Engineer: The target is the Type I restriction enzyme R protein N-terminal domain-containing protein from unclassified Desulfobacteraceae, possibly just one domain of it.

Target sequence: MINDFITGKEIPEIGPEANRQAVEQLLVNEKGYAKQDVEVDAEIKMTVGAIPYLSRIDLVVSVRGTRFMAIKCAAGSLGSWAREIIAAARLIDSYQIPLAVVSDGRNAAVFDVVSGKKIGDGLDSIPSKSQAEKMLKETRLQPFPKDRLEREKLIFSSYDSMNINRRII

Starting minibinder: MEKAFERLEERAEKAFNNSGDFPIDSLVDALLEVISSSSGSGDGSTSTEIIQRFFRLLQRAYRRRRRRRQRQ

This is the structural model for those sequences.
């Protein structure tokens, strides 16, 4: 058991939890975010077919109250899970969160959520709070297209279903 | 509809035997084709059953791939 750096809650020290703690510390200590800018285990609710589906994004980072960046705190290959976090960023809110990040605290890949394209490598490519504020001023927040929505839900839930022992009911 | 789902199973197992990223986009497109071709029985409950079978398929294929890599 360890204490989560952002929330102070006791959490199991299992799986990629050490990676998440490293990313949380990077965001606050190096990138200029406040702890209240970071949601830990941000909830995603949706219906896939007739199946109620509840999952969580590892971290969601806001600037000035607007969700800007969704982060998967991965273990292993960062590229294998990029599609999942992009889908999560498209689905979690009424608009597409602009950035998706996969990181283990030592390396990172940053993606533009609308296009799905990789736009950065390495921890330096994760925007600071001041950089994120500038980017958000230039960003038009748009919902994910309704005609593609069910497909994107299936993509996200396919990745999520492969996590052993996850139950959403 | 059962033959279409069997082809989906073969495709998924092949995909998970290969190294590299998971081809989830293309597998989901194939799943949607199975659901669409079941139009005579493609109501919400039938689609839900097909989707649940697909998730179980992915879970099994992923576990098998993981066990093979760990033995390597």
């Amino acid at each position: 058991m360890i204490n989560d750096f952002i929330t102070g809650k006791e959490i199991p020290e299992i799986g990629p939890e050490a990676n998440r703690q490293a990313v949380e510390q990077l965001l606050v200590n190096e990138k200029g975010y406040a702890k209240q800018d970071v949601e830990v285990d941000a909830e995603i609710k949706m219906t896939v077919g007739a199946i109620p589906y509840l999952s969580r994004i590892d971290l969601v980072v806001s600037v000035r109250g607007t969700r800007f960046m969704a982060i998967k705190c991965a273990a292993g290959s960062l590229g294998s899970w990029a599609r999942e976090i992009i889908a999560a960023a498209r689905l979690i809110d009424s608009y597409q969160i602009p950035l998706a990040v996969v990181s283990d605290g030592r390396n990172a890949a940053v993606f533009d959520v609308v296009s799905g394209k990789k736009i950065g490598d390495g921890l330096d490519s994760i925007p600071s709070k001041s950089q994120a504020e500038k980017m958000l001023k230039e960003t038009r927040l748009q919902p994910f297209p309704k005609d593609r929505l069910e497909r994107e839900k299936l993509i996200f839930s396919s990745y999520d279903s492969m996590n052993i022992n996850r139950r959403i009911i | 509809m059962e033959k279409a789902f069997e082809r989906l199973e073969e495709r998924a197992e092949k995909a998970f035997n290969n190294s590299g990223d998971f081809p989830i986009d293309s597998l989901v497109d194939a799943l949607l084709e199975v659901i669409s071709s079941s139009s005579g029985s493609g109501d919400g409950s039938t689609s839900t059953e097909i989707i649940q079978r697909f998730f179980r398929l992915l879970q099994r294929a992923y576990r098998r791939r993981r066990r093979r890599r760990q033995r390597q």

Analyst: Every structure and binding outcome here is computed, and none is measured.

Engineer: The first trial is L58M. In the binder's third helix, Leu58 touches the target's Ser158 and Met162. How is predicted binding affected?

Analyst: Negatively, so the start remains the baseline. Methionine keeps Met162 but loses Ser158. Branched leucine probably fits this spot more snugly.

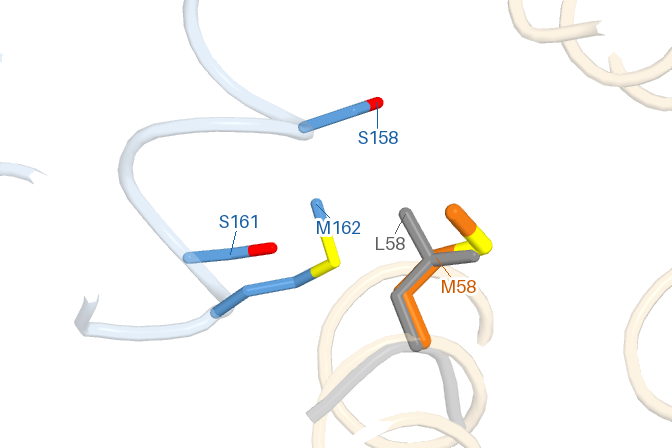
L58M beside the target's Ser158, Ser161 and Met162, with the old side chain gray, the new one orange and target residues blue. Here and below, any dashes link polar atoms that lie close in one sampled model; some don't hold up in repeat predictions, and the text doesn't count them.

Engineer: On the same helix, Phe55 meets the target's Ser157, Ser158 and Ser161. True or false: F55W would impair recognition?

Analyst: False; predicted recognition improves, and this becomes the baseline. Tryptophan gives up Ser158 but reaches the target's Val48, Ile51 and Tyr53 and hydrogen-bonds to Ser157. Its larger ring, with a donor nitrogen, seems suited to hydrophobic residues bordered by serines.

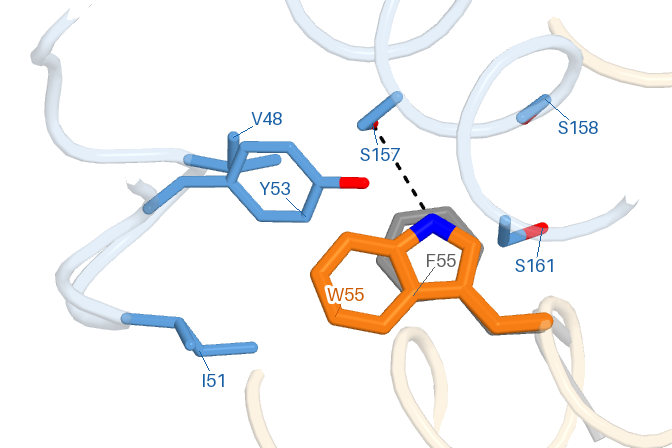
F55W with the target's Val48, Ile51, Tyr53, Ser157, Ser158 and Ser161.

Engineer: Val28, in helix two, contacts the target's Leu154 and Ile155, while Leu58 contacts Ser158 and Met162. Does V28T/L58D improve on the baseline?

Analyst: No, predicted binding declines sharply, and both edits are dropped. The binder adopts a different pose, with Thr28 hydrogen-bonding to the target's Tyr159, and Asp58 to Ser77 and Ser80. Polar groups likely suit the original hydrophobic face poorly, though neither edit can be blamed alone.

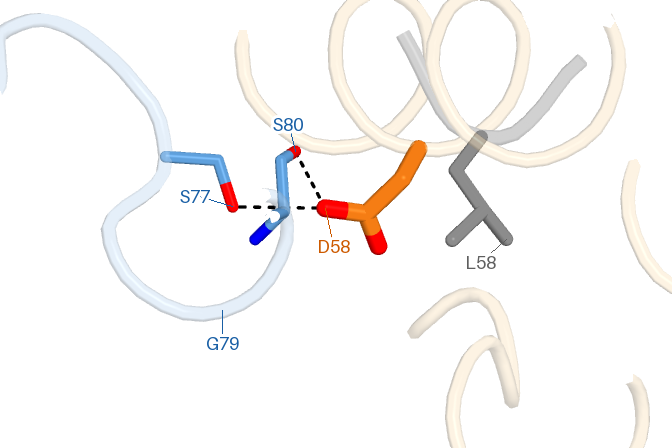
L58D near the target's Ser77, Gly79 and Ser80, with the old binder overlaid on the new pose.

Engineer: Gln59, in helix three, touches the target's Ser161 and Arg167. Does Q59R favour or disfavour binding?

Analyst: Neither, in the prediction, so Gln59 stays. Arginine hydrogen-bonds to the backbone of the target's Ser161 and touches Ile164 in place of Arg167, apparently an even trade.

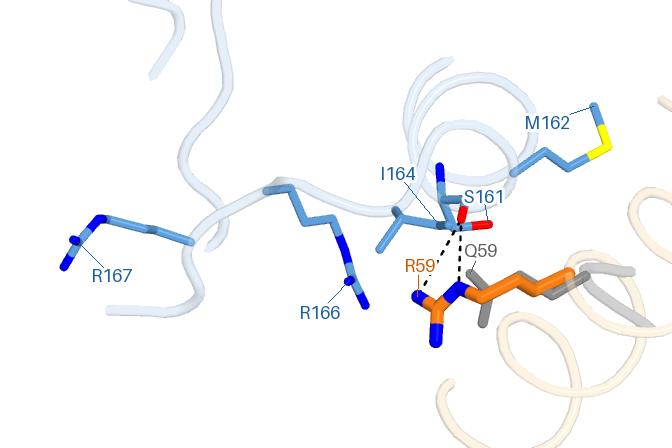
Q59R with the target's Ser161, Ile164 and Arg167.

Engineer: The binder's loop residue Phe22 contacts the target's Ser80, Trp81, Tyr159 and Met162. Ile24, in helix two, contacts Ile155, Ser158, Tyr159 and Met162. What does F22N/I24V do to binding?

Analyst: Little, as modelled, so the baseline stands. Asn22 hydrogen-bonds to Ser80's backbone and, through its own backbone, to Tyr159. Val24 keeps only Ile155 and Tyr159. The new bonds may offset the lost hydrophobic contact.

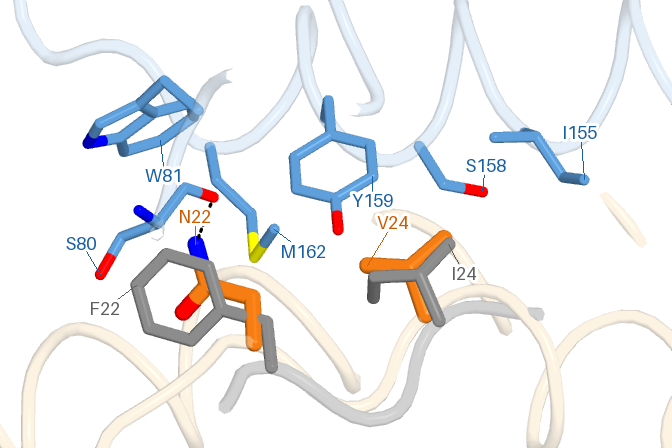
F22N/I24V with the target's Ser80, Trp81, Ile155, Tyr159 and Met162.

Engineer: Tyr62, in helix three, rests against the target's Trp81 and Met162. Is it true that Y62K would impair recognition?

Analyst: True, predicted recognition suffers, and Tyr62 stays. Lysine still touches Met162 and hydrogen-bonds to its backbone and to Asn163, but loses Trp81, as does the binder's Phe22. Those bonds probably cannot replace an aromatic ring in this hydrophobic cluster.

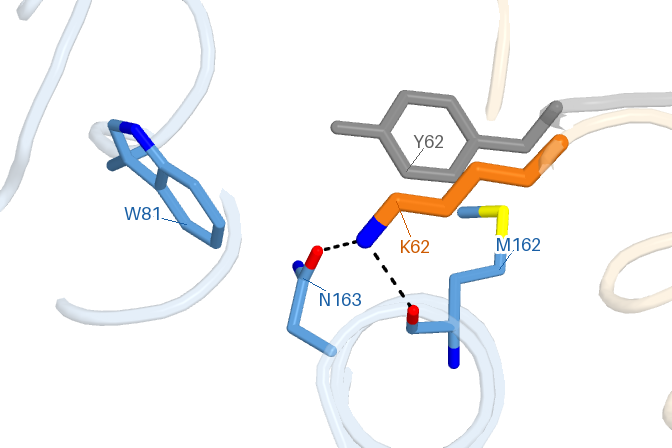
Y62K with the target's Trp81, Met162 and Asn163.

Engineer: Thr48 and Gln52, in helix three, both touch the target's Ile51. Does T48A/Q52Y bind better than the baseline?

Analyst: No, predicted binding is on a par, and neither is kept. Both replacements still touch that isoleucine, suggesting a contact tolerant of different side chains.

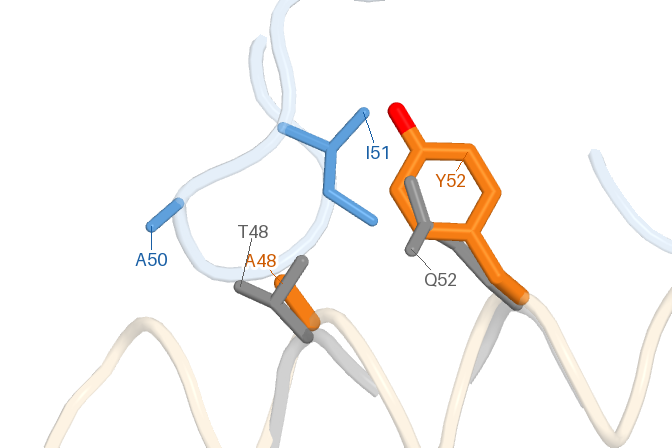
T48A/Q52Y beside the target's Ala50 and Ile51.

Engineer: Thr46, early in helix three, has no lasting contact with the target. Does T46L help or hinder?

Analyst: Neither, by prediction, so it is left out. Leucine reaches the target's Leu154, but the binder's Leu31 loses that same partner, which may cancel any gain.

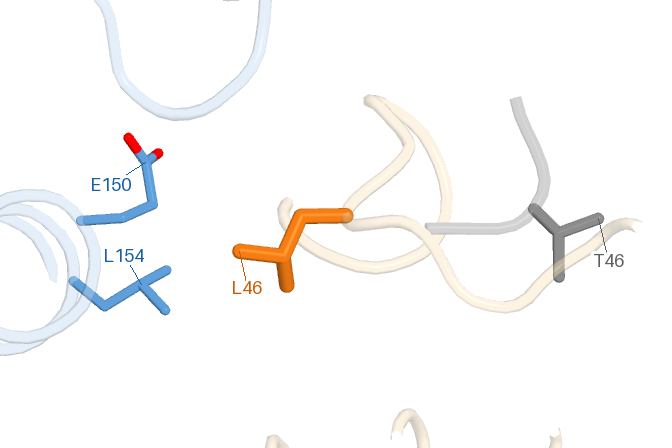
T46L near the target's Glu150 and Leu154, with the old binder overlaid on the new pose.

Engineer: How does Q52Y alone affect binding, given Gln52's contact with the target's Ile51?

Analyst: Predicted binding hardly moves, and Gln52 stays. Tyrosine meets the same isoleucine, and the binder's Trp55 picks up the target's Ile168. The ring itself finds no new partner.

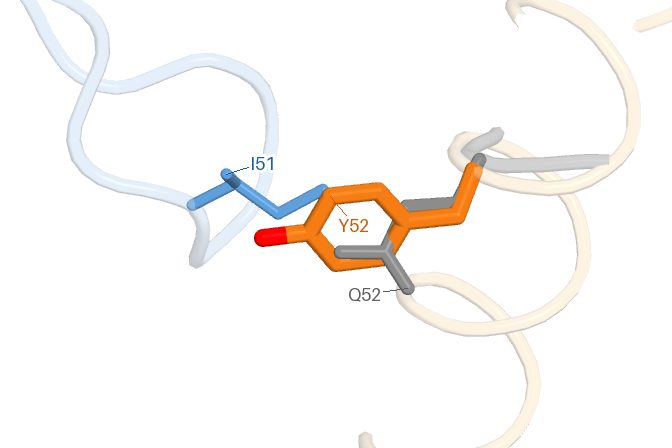
Q52Y beside the target's Ile51.

Engineer: The binder's Trp55 touches the target's Val48, Ile51, Tyr53, Ser157 and Ser161, hydrogen-bonding to Ser157. Would W55S impair recognition?

Analyst: Yes, severely in the prediction, so Trp55 stays. Serine offers only a hydrogen bond to Ser161, and the binder's Phe22, Ile24 and Ile51 also lose contacts. With tryptophan ahead of phenylalanine and serine far behind, a large ring here appears to anchor the interface.

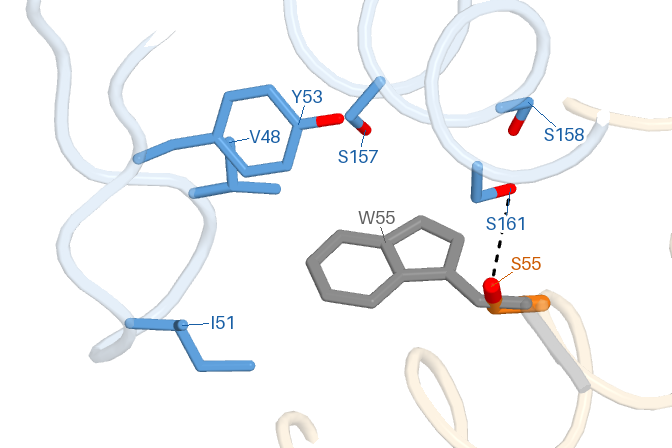
W55S with the target's Val48, Ile51, Tyr53, Ser157 and Ser161.

Engineer: Thr48 sits against the target's Ile51. Does T48E improve binding over the baseline?

Analyst: No, the two are predicted to be level, and Thr48 stays. Glutamate touches the target's Ala50 as well as Ile51, but its charge finds no salt-bridge partner.

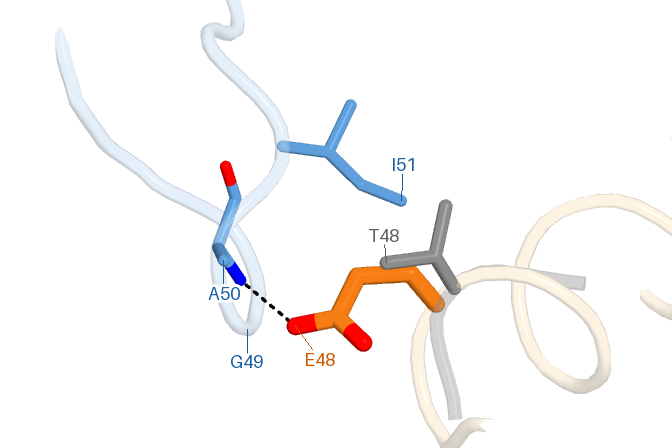
T48E with the target's Gly49, Ala50 and Ile51.

Engineer: Asp29, in helix two, forms a salt bridge with the target's Arg151. Is D29Y favourable or unfavourable?

Analyst: Neither, as computed, so Asp29 remains. Tyrosine lies against Arg151, while the binder's Asp25 also loses its bridge to that arginine. Contact between ring and arginine may compensate.

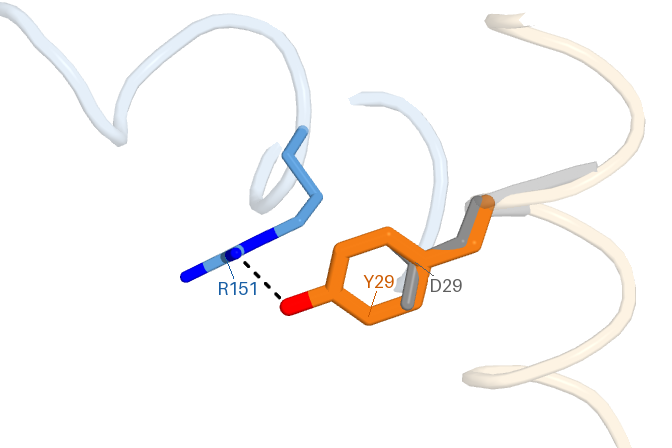
D29Y beside the target's Arg151.

Engineer: Phe22 and Ile24 share the target's Tyr159 and Met162, with Phe22 also on Ser80 and Trp81, and Ile24 on Ile155 and Ser158. How does F22M/I24V affect binding?

Analyst: Positively, in the prediction, making this the new baseline. Met22 retains all of phenylalanine's partners, Val24 keeps Ile155 and Tyr159, and the binder's Asp25 regains contact with the target's Arg83. Since F22N/I24V was neutral, methionine looks preferable to asparagine alongside Val24, perhaps because it preserves the hydrophobic contacts. Neither edit is tried alone, so the gain belongs to the pair.

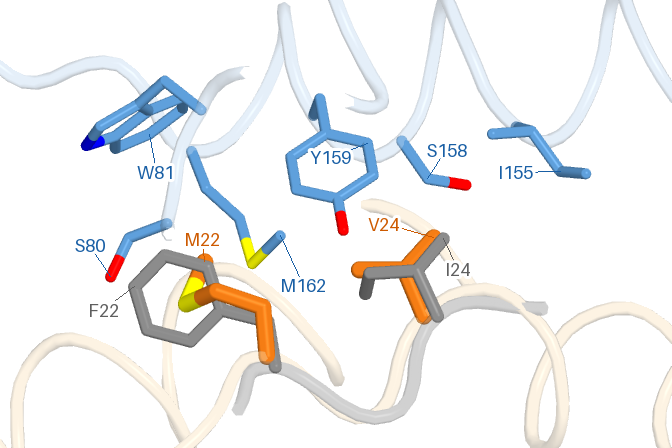
F22M/I24V with the target's Ser80, Trp81, Ile155, Tyr159 and Met162.

Engineer: Val24 now touches the target's Ile155 and Tyr159. True or false: V24F would impair recognition?

Analyst: True, predicted recognition falls steeply, and Val24 stays. Phenylalanine keeps Tyr159 and trades Ile155 for Ser158 and Met162, while the binder's Leu58 loses Met162 and Gln59 loses contact with Ser161. The ring probably crowds a space sized for valine or isoleucine.

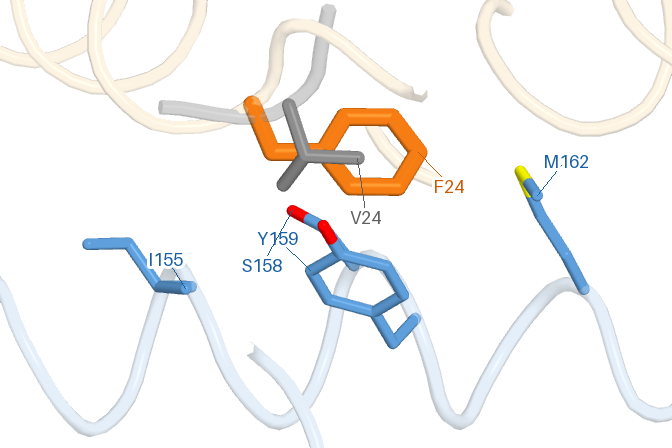
V24F with the target's Ile155, Ser158, Tyr159 and Met162.

Engineer: Phe16, in helix one, touches the target's Met162, and Asp29 pairs with Arg151. Does F16Y/D29N improve on the baseline?

Analyst: No, predicted binding drops a long way, and both are discarded. Tyr16 has no lasting target contact, Asn29 only hydrogen-bonds to Arg151, and the binder's Met22 loses Ser80, Trp81 and Tyr159. Since D29Y removed the charge harmlessly, the added hydroxyl at 16 may be disturbing the neighbouring loop, but the edits are not separated.

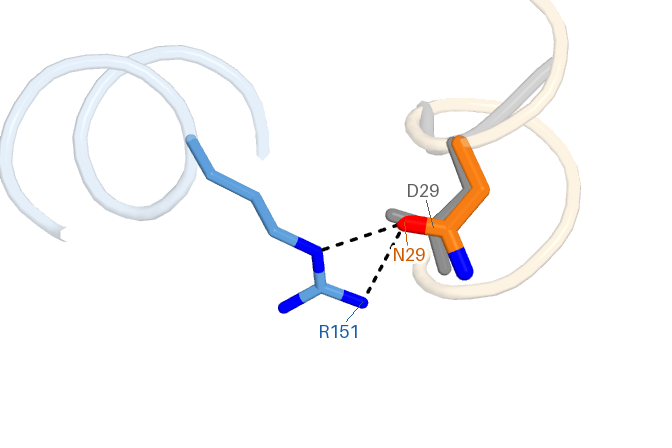
D29N beside the target's Arg151.

Engineer: Which design is best overall?

Analyst: The one carrying F22M/I24V/F55W, with a confidently modelled interface and better predicted binding than the start.

Final sequence: MEKAFERLEERAEKAFNNSGDMPVDSLVDALLEVISSSSGSGDGSTSTEIIQRFWRLLQRAYRRRRRRRQRQ

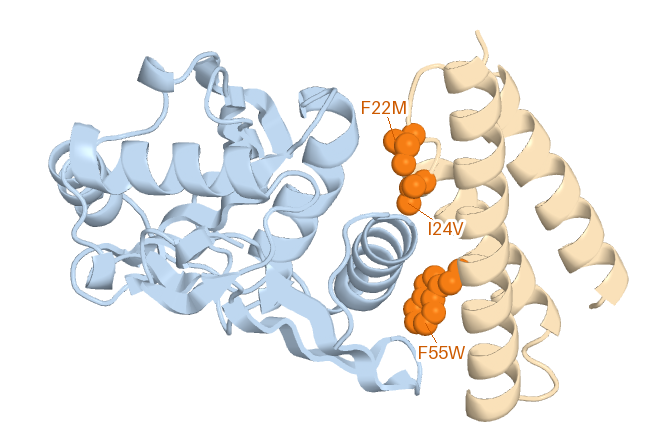
The final complex, with the target pale blue, the binder pale orange and side chains that differ from the start as orange spheres.

Engineer: What does this target want from a binder?

Analyst: The predictions favour close-fitting, mostly hydrophobic contact along the target's helical face from Leu154 to Met162. On the binder, that means tryptophan at 55 reaching the target's Val48, Ile51 and Tyr53, leucine at 58, and an aromatic ring at 62 against Trp81 and Met162. Methionine at 22 works with compact valine at 24, while Phe16 and Val28 supply further nonpolar contact.

The binder's Asp25 and Asp29 complement the target's Arg83 and Arg151, although tyrosine is tolerated at 29. Positions 46, 48, 52 and 59 accept the replacements tried without predicted gain. Avoid shrinking 55, putting a bulky ring at 24, or trading central hydrophobic contacts for hydrogen bonds, as in Y62K and V28T/L58D. Even the modest-looking F16Y/D29N pair is strongly disfavoured.